Researcher: The target is the general stress protein from Mitsuaria sp. 7, possibly just one domain of it: MDSINRQQPEINRADLSGEDAIERVRSAVKKNQTCFFCTGVSTGGSQATRPMGALQVDDAGTLWFMSASDSHKNAEIAQNPLVWLFFQASEHSGFVTLHGRATVSRDQARIEELWSPLMKTWFTEGKDDPRITTIAVTPMSGYYWDNKHGDIVAGAKMAIGAAIGKTLDDSIEGDLRF

The starting design is a 74-residue minibinder: DDDDDEDSASSPRFRRGLARQIRRFAELNGVTPSEEEIEEMFAEASRRGKSSGGFMAALIQLLLEFIEKKRAAQ

The predicted pose of the binder on its target:
Amino acid sequence: MDSINRQQPEINRADLSGEDAIERVRSAVKKNQTCFFCTGVSTGGSQATRPMGALQVDDAGTLWFMSASDSHKNAEIAQNPLVWLFFQASEHSGFVTLHGRATVSRDQARIEELWSPLMKTWFTEGKDDPRITTIAVTPMSGYYWDNKHGDIVAGAKMAIGAAIGKTLDDSIEGDLRF
Amino acid sequence: DDDDDEDSASSPRFRRGLARQIRRFAELNGVTPSEEEIEEMFAEASRRGKSSGGFMAALIQLLLEFIEKKRAAQ
């Protein structure tokens, strides 16, 4: 039934900026901490991408990761700090992608703030392990898509949709600007 | 059959939204994939992965390879 090219109402798109964009990122990370972390250069002969867990999205919107000092990703960031992060924000649909600038550091206070005992699997000397670094990713831009526009729409927003013209689906998408 | 969607990676809505993101990401890197090129990436990513985690990893790798190949041809 969808063979006819049909214009959708613009209410299926909401570009977000500032705190609204940060909150969208925070929400995505709360649903699934794991992202695909992509560096812009490779030190191993192939394009570098790997799964990584975002440990925190702080009040400024910075995403924090932990990484081994001798890893390929740390060397790749040193050459080109621009990274891409892909989060799948929900089990069935929804994603957030971010283009950001990565900074590697060894601030012990930050390491202890982010530390979890489960990390001993990778850092066997604990939070004092000399290989620990943090990666701070400052987001510059991004995009989101969420099949759950309708968490709000399937309830009270169905009445609003009827009053102002309905969306024809319950997705929402847009740019993220920081 | 066609609407039996047990995997969100095969959902038409999910695929459409992700295709927009793939195109935008490629454009930020100086290339513009055609609709058919994006469909080929999805098809190959599906063959490589059975879970959404496996599908996404494969798709990202295919996208990065596509960008490198297109840049080299320029």

Where do they meet?

Modeller: Mainly on the target's strands, which offer the aromatic residues Phe36, Trp84, Phe86, Phe95, Tyr143 and Trp145, with acidic Asp169, Glu173 and Asp175 nearby. The binder's second helix brings hydrophobic side chains and salt-bridging arginines, while its fourth gathers Met56, Ala57 and Ile60 around target Phe36. Every structure and outcome here comes from computation, with nothing measured in an assay.

Researcher: Each round edits the best design so far, the parent. Does changing glutamine 21 to lysine and isoleucine 60 to leucine reduce predicted affinity?

Modeller: Yes, it seems to decrease. In the parent, binder Gln21 lies against target Phe95, Thr97 and Tyr143, and binder Ile60 against target Phe36, Thr49 and Phe86. A charge among those rings may be costly, but the variant has no reliable pose, and the edits can't be separated.

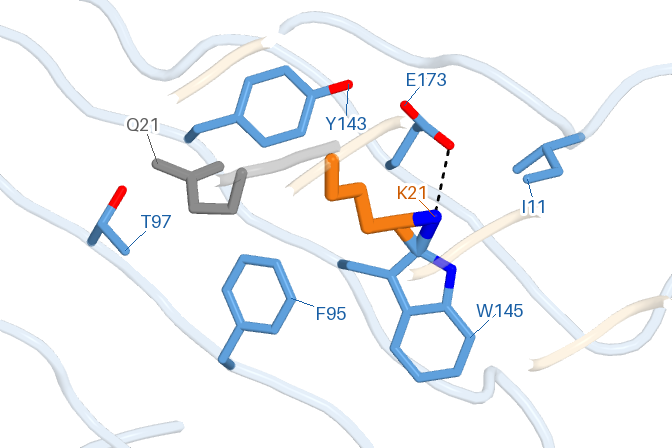
Glutamine 21 to lysine near target Phe95, Thr97 and Tyr143, with the old side chain gray, the new one orange and target residues blue. Each close-up shows one of several predicted models, with close polar atoms joined by dashes; some don't hold up in repeat predictions, and the text doesn't count them.

Researcher: Would phenylalanine 14 to leucine, asparagine 29 to phenylalanine and glycine 53 to lysine make the predicted binding worse or better?

Modeller: Neither, so the parent stays. Binder Phe14 rests on target Trp145, binder Gly53 only grazes target Phe36, and binder Asn29 has no consistent partner. The variant's placement is uncertain, so contacts can't explain the tie.

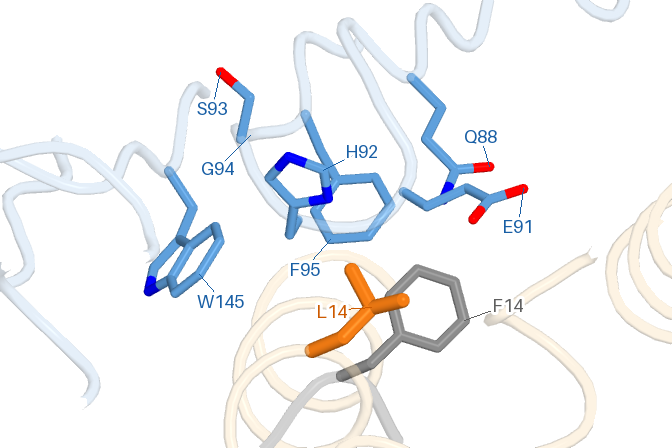
Phenylalanine 14 to leucine, with target His92, Phe95 and Trp145.

Researcher: What is the expected affinity change for asparagine 29 to valine with isoleucine 60 to arginine?

Modeller: A decrease. Binder position 29 has no steady contact to lose, whereas binder Ile60 sits in the largely nonpolar patch by target Phe36 and Phe86. Burying arginine's charge there is the likelier problem, though that is an inference without a dependable pose.

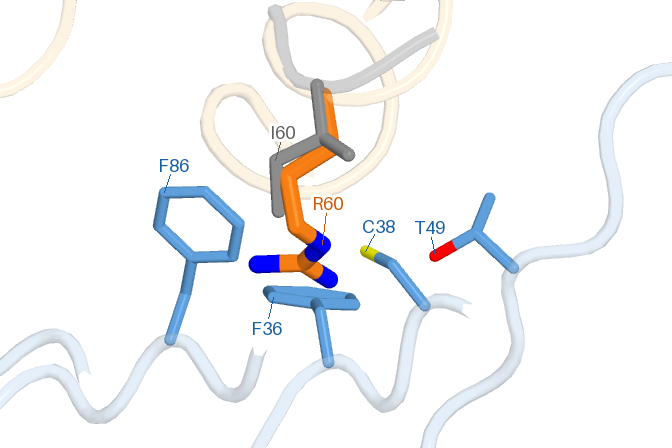
Isoleucine 60 to arginine, laid onto the parent's pose, with target Phe36, Thr49 and Phe86.

Researcher: Claim: leucine 18 to alanine, arginine 20 to glutamate and alanine 57 to proline together improve on the parent. Agree or disagree?

Modeller: Disagree; it is predicted to bind worse, with no trustworthy pose. Each edit has a plausible cost. Alanine shortens the binder side chain touching target Phe95, glutamate replaces a salt bridge to target Glu173 with a like charge, and proline may distort the helix beside target Phe36.

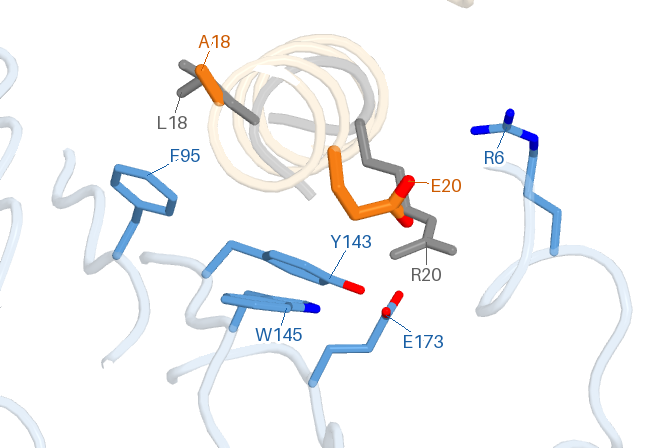
Arginine 20 to glutamate and leucine 18 to alanine, with target Phe95, Tyr143 and Glu173.

Researcher: Do leucine 18 to glutamate, isoleucine 60 to leucine and leucine 64 to valine lower the computed affinity?

Modeller: Yes, it seems to fall. Binder Leu64 has no regular partner, and the edit at 60 keeps a hydrophobic residue. I suspect the carboxylate replacing binder Leu18 against target Phe95, but the variant's position is unresolved and no edit is isolated.

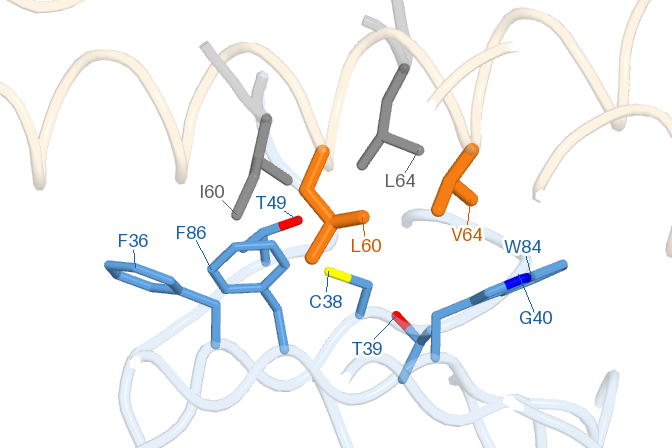
Isoleucine 60 to leucine and leucine 64 to valine, with target Phe36, Thr49 and Phe86.

Researcher: Hypothetically, would arginine 16 to lysine with isoleucine 60 to leucine bind worse or better?

Modeller: Neither, by prediction. Binder Arg16 forms a salt bridge with target Asp169, and lysine keeps the charge, just as leucine keeps position 60 nonpolar. No firm pose emerges, but the tie suggests Leu60 is tolerable and points toward its companion edits in the earlier losses.

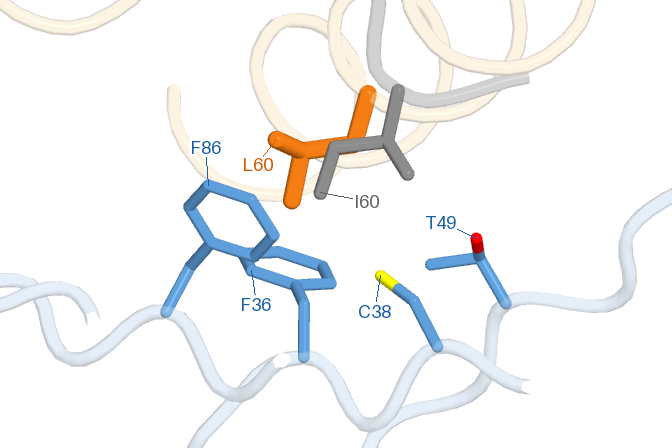
Isoleucine 60 to leucine, with target Phe36, Cys38, Thr49 and Phe86.

Researcher: What change is expected from serine 10 to lysine, glycine 53 to tryptophan and leucine 64 to glutamine?

Modeller: An increase in predicted affinity, and this becomes the parent. Where glycine hardly reached target Phe36, binder Trp53 now lies across target Thr34, Phe36 and Pro51. Binder Gln64 adds a hydrogen bond to target Thr49, while position 10 stays out of steady contact. The ring and the polar bond could both help, and the pose shifts too, so the credit is shared.

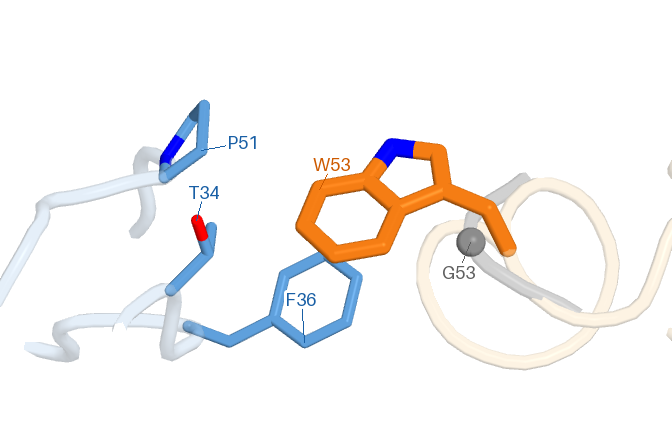
Glycine 53 to tryptophan, with target Thr34, Phe36 and Pro51.

Researcher: Claim: arginine 24 to leucine, leucine 28 to tryptophan and arginine 71 to tyrosine give a better binder. Agree?

Modeller: Disagree; modelled binding is worse. Binder position 24 trades its salt bridge with target Asp175 for contact with target His99. Binder Trp28 keeps leucine's contact with His99 and adds target Leu82 and Met140, while position 71 loses a faint touch on target Ser42. The binder shifts, and its Arg20 picks up Asp175, but its Arg13 leaves target Trp145 and its Trp53 leaves target Thr34. The new contacts apparently don't repay that rearrangement.

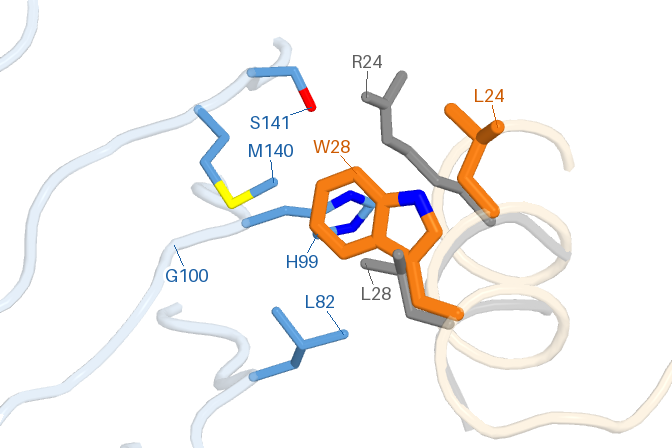
Leucine 28 to tryptophan and arginine 24 to leucine, with the old binder laid onto the new pose near target Leu82, His99 and Met140.

Researcher: Does leucine 18 to phenylalanine with arginine 71 to glutamate reduce predicted affinity?

Modeller: Yes, it appears to drop. In this parent, binder Leu18 touches target Phe86 and Phe95, and a rigid ring may fit there less well. Binder Arg71 only brushes target Ser42, though reversing its charge could matter. Without a credible pose, the cause stays open.

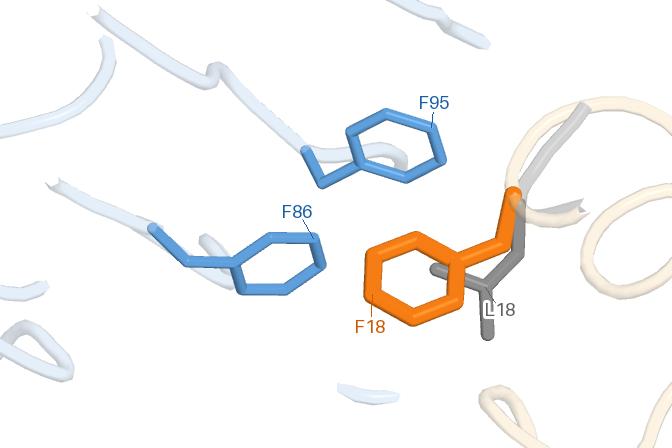
Leucine 18 to phenylalanine, laid onto the parent's pose, with target Phe86 and Phe95.

Researcher: Would alanine 9 to arginine and glutamine 21 to tryptophan be modelled as worse or better?

Modeller: Neither, and the parent is kept. Binder position 9 has no lasting contact either way. Binder Gln21 leans on target Tyr143, whereas Trp21 meets target Phe86 and Thr97 in a shifted pose. The larger ring seems to exchange partners for no net benefit.

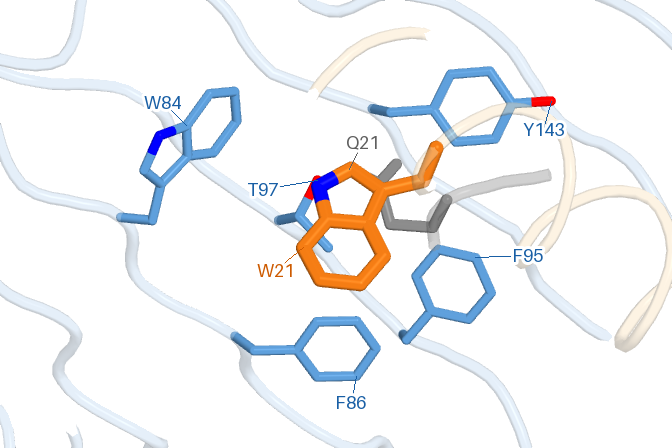
Glutamine 21 to tryptophan, with target Phe86, Thr97 and Tyr143.

Researcher: What is the expected affinity change for arginine 13 to leucine, phenylalanine 25 to leucine and arginine 71 to tyrosine?

Modeller: A decrease. Binder Arg13 lies along target Trp145, near an acidic loop, and binder Phe25 meets target Trp84. The leucines remove a positive charge and an aromatic ring, and the slight contact of binder Arg71 may go too. Any of these could count, since the variant can't be placed with confidence.

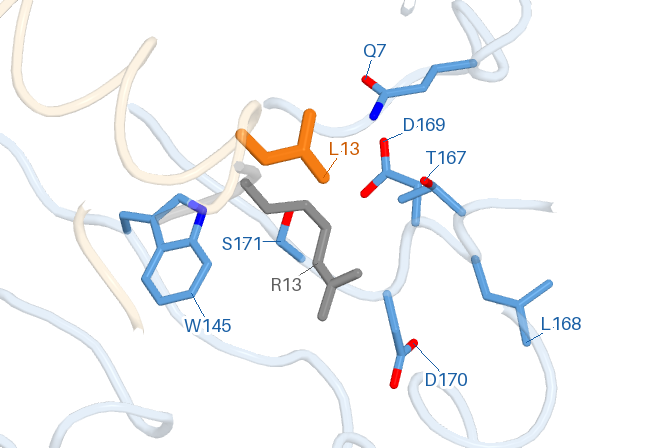
Arginine 13 to leucine, with target Trp145, Asp169 and Asp170.

Researcher: Claim: arginine 13 to lysine, glutamine 21 to tyrosine and arginine 24 to lysine beat the parent. Agree?

Modeller: Disagree; the prediction is weaker binding. The lysines keep the charge but lack arginine's flat guanidinium group, which may suit target Trp145 and Asp175. Tyrosine also changes the binder residue facing target Tyr143, though an even larger ring is tolerated there. The pose is too uncertain to decide among them.

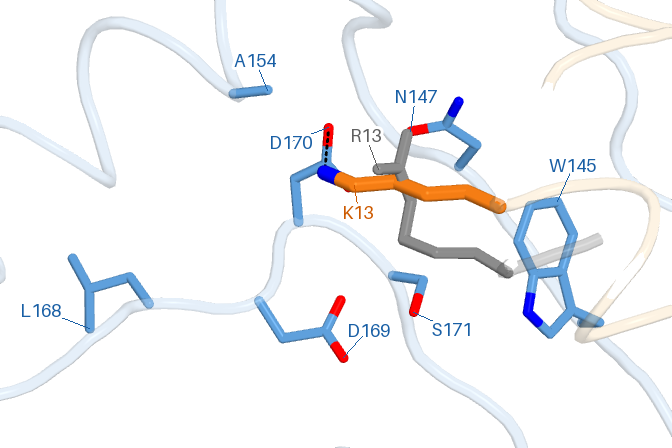
Arginine 13 to lysine, with target Trp145, Asp169 and Asp170.

Researcher: Do phenylalanine 14 to serine and leucine 28 to serine reduce the computed affinity?

Modeller: No, it seems to increase greatly, making this the parent. Binder Ser14 keeps contact with target Trp145 but gives up Phe95. Binder Ser28 leaves target His99 and hydrogen-bonds to target Trp84. As the pose shifts, binder Phe25 gains target Cys38 and Phe86, and binder Arg20 gains target Tyr143. Binder Leu18 and Met56 let go of Phe86, and binder Arg13 of Trp145. Smaller side chains may let the second helix settle more favorably, though neither serine is tested alone.

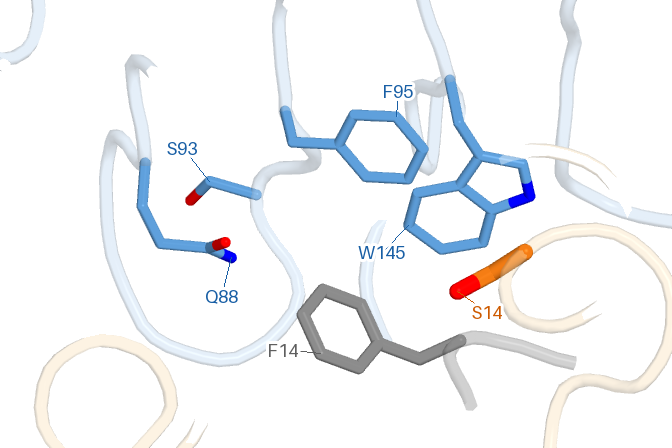
Phenylalanine 14 to serine, with target Phe95 and Trp145.

Researcher: Hypothetically, would tryptophan 53 to arginine alone make binding worse or better?

Modeller: Far worse, in the prediction. Binder Trp53 covers target Thr34 and Phe36, while arginine only skims target Phe36 and Gln88. Binder Phe25 also loses target Phe86. This single edit shows how much the tryptophan matters here, probably because its broad ring covers nonpolar surface that a flexible, charged chain cannot.

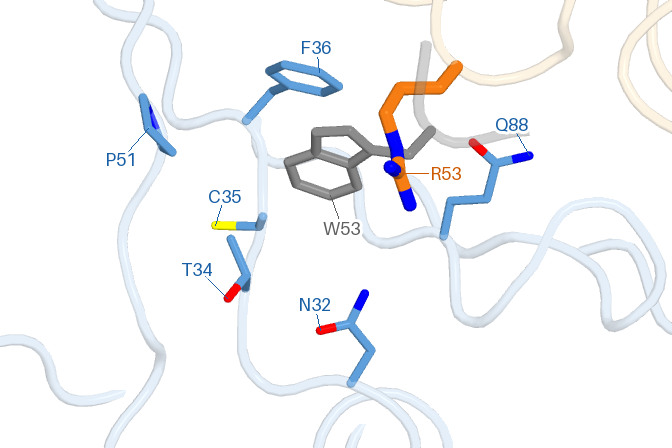
Tryptophan 53 to arginine, with target Thr34, Phe36 and Gln88.

Researcher: What affinity change is expected for glycine 17 to alanine with serine 52 to alanine?

Modeller: A large predicted decrease. Binder Gly17 sits just within reach of target Tyr143 and Glu173, whereas Ala17 presses on target Phe95 and Trp145. Binder position 52 loses target Gln88 and Glu91. The pose moves, and although binder Ile22, Met56 and Ile60 gain partners, binder Phe25 loses target Cys38 and Phe86, and binder Arg24 loses target Trp84. The added methyl may wedge the helix out of place, or the lost serine contacts may be responsible.

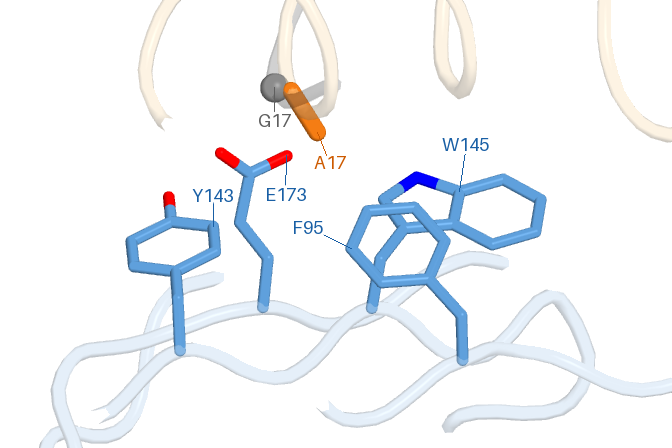
Glycine 17 to alanine, with target Phe95, Tyr143, Trp145 and Glu173.

Researcher: Claim: tryptophan 53 to arginine with glutamine 64 to isoleucine is better than the parent. Agree or disagree?

Modeller: Disagree; it is predicted to bind far worse. Binder Arg53 again makes only glancing contacts around target Phe36. Binder Ile64 swaps the hydrogen bond to target Thr49 for packing against target Val41, Ala48 and Thr49. The arginine alone causes a large loss, so all we learn is that isoleucine doesn't rescue it.

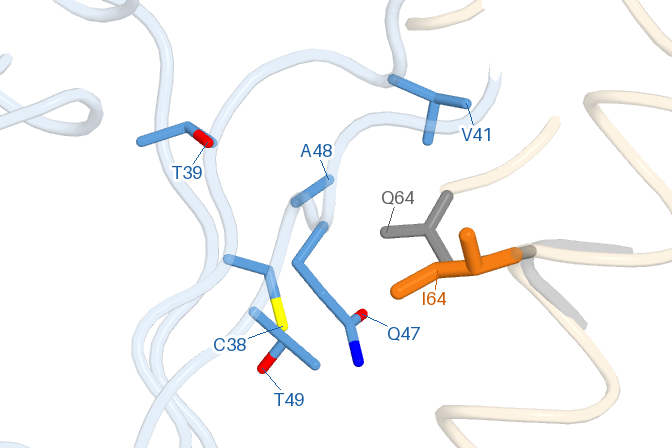
Glutamine 64 to isoleucine, with target Val41, Ala48 and Thr49.

Researcher: Does alanine 57 to tryptophan reduce predicted affinity?

Modeller: No, it seems to increase, and the edit is kept. Binder Ala57 touches only target Phe36, while Trp57 holds that contact and extends to target Arg50 and Pro51. One helical turn from binder Trp53, it probably covers surface that alanine leaves open.

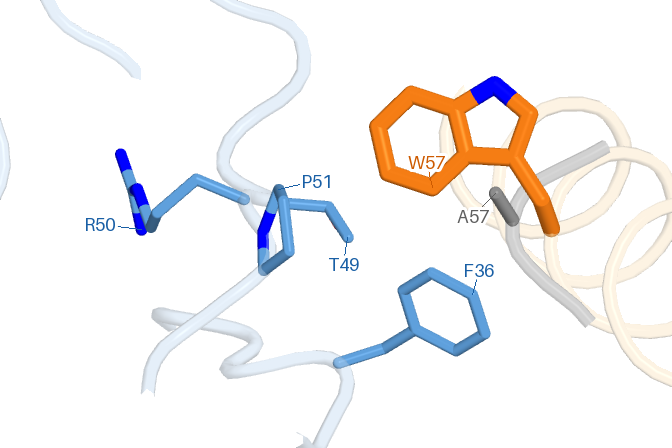
Alanine 57 to tryptophan, with target Phe36, Arg50 and Pro51.

Researcher: Which design comes out best overall?

Modeller: That last variant, which has a confidently modelled interface and is predicted to bind far better than the start. It carries Lys10, Ser14, Ser28, Trp53, Trp57 and Gln64: DDDDDEDSAKSPRSRRGLARQIRRFAESNGVTPSEEEIEEMFAEASRRGKSSWGFMWALIQLLQEFIEKKRAAQ

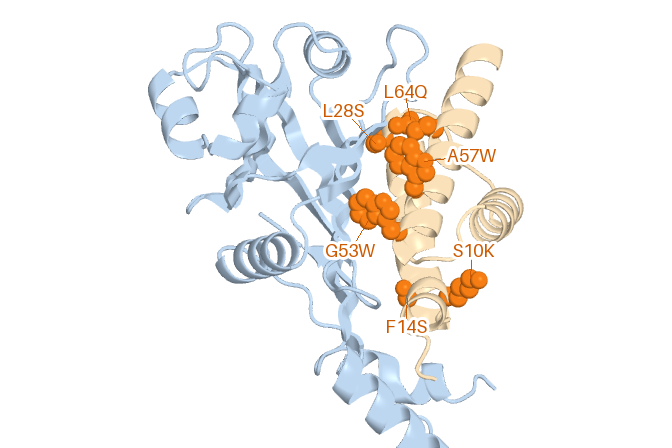
The final complex, with the target pale blue, the binder pale orange and side chains that differ from the start as orange spheres.

Researcher: So what does this target want from a binder?

Modeller: The predictions favor broad hydrophobic cover around target Phe36 from the binder's fourth helix. Tryptophans at 53 and 57 have the clearest support, each from a single edit. Beside them go Met56, a nonpolar residue at 60, Ser52 against target Gln88, and Gln64 hydrogen-bonding to target Thr49.

On the second helix, they favor Phe25 against target Cys38, Trp84 and Phe86, Leu18 against target Phe95, and Gln21 against target Thr97 and Tyr143. Small residues suit 14, 17 and 28, with Ser28 bonding to target Trp84. Binder Arg13 pairs with target Asp169 and Glu173, and binder Arg24 with target Asp175. These preferences rest on modelled contacts and combined edits, so they are less certain.

The predictions argue against arginine at 53 and, more tentatively, against charge at 18 or 60, proline at 57, added bulk at 17, and replacing the arginines at 13, 20 or 24.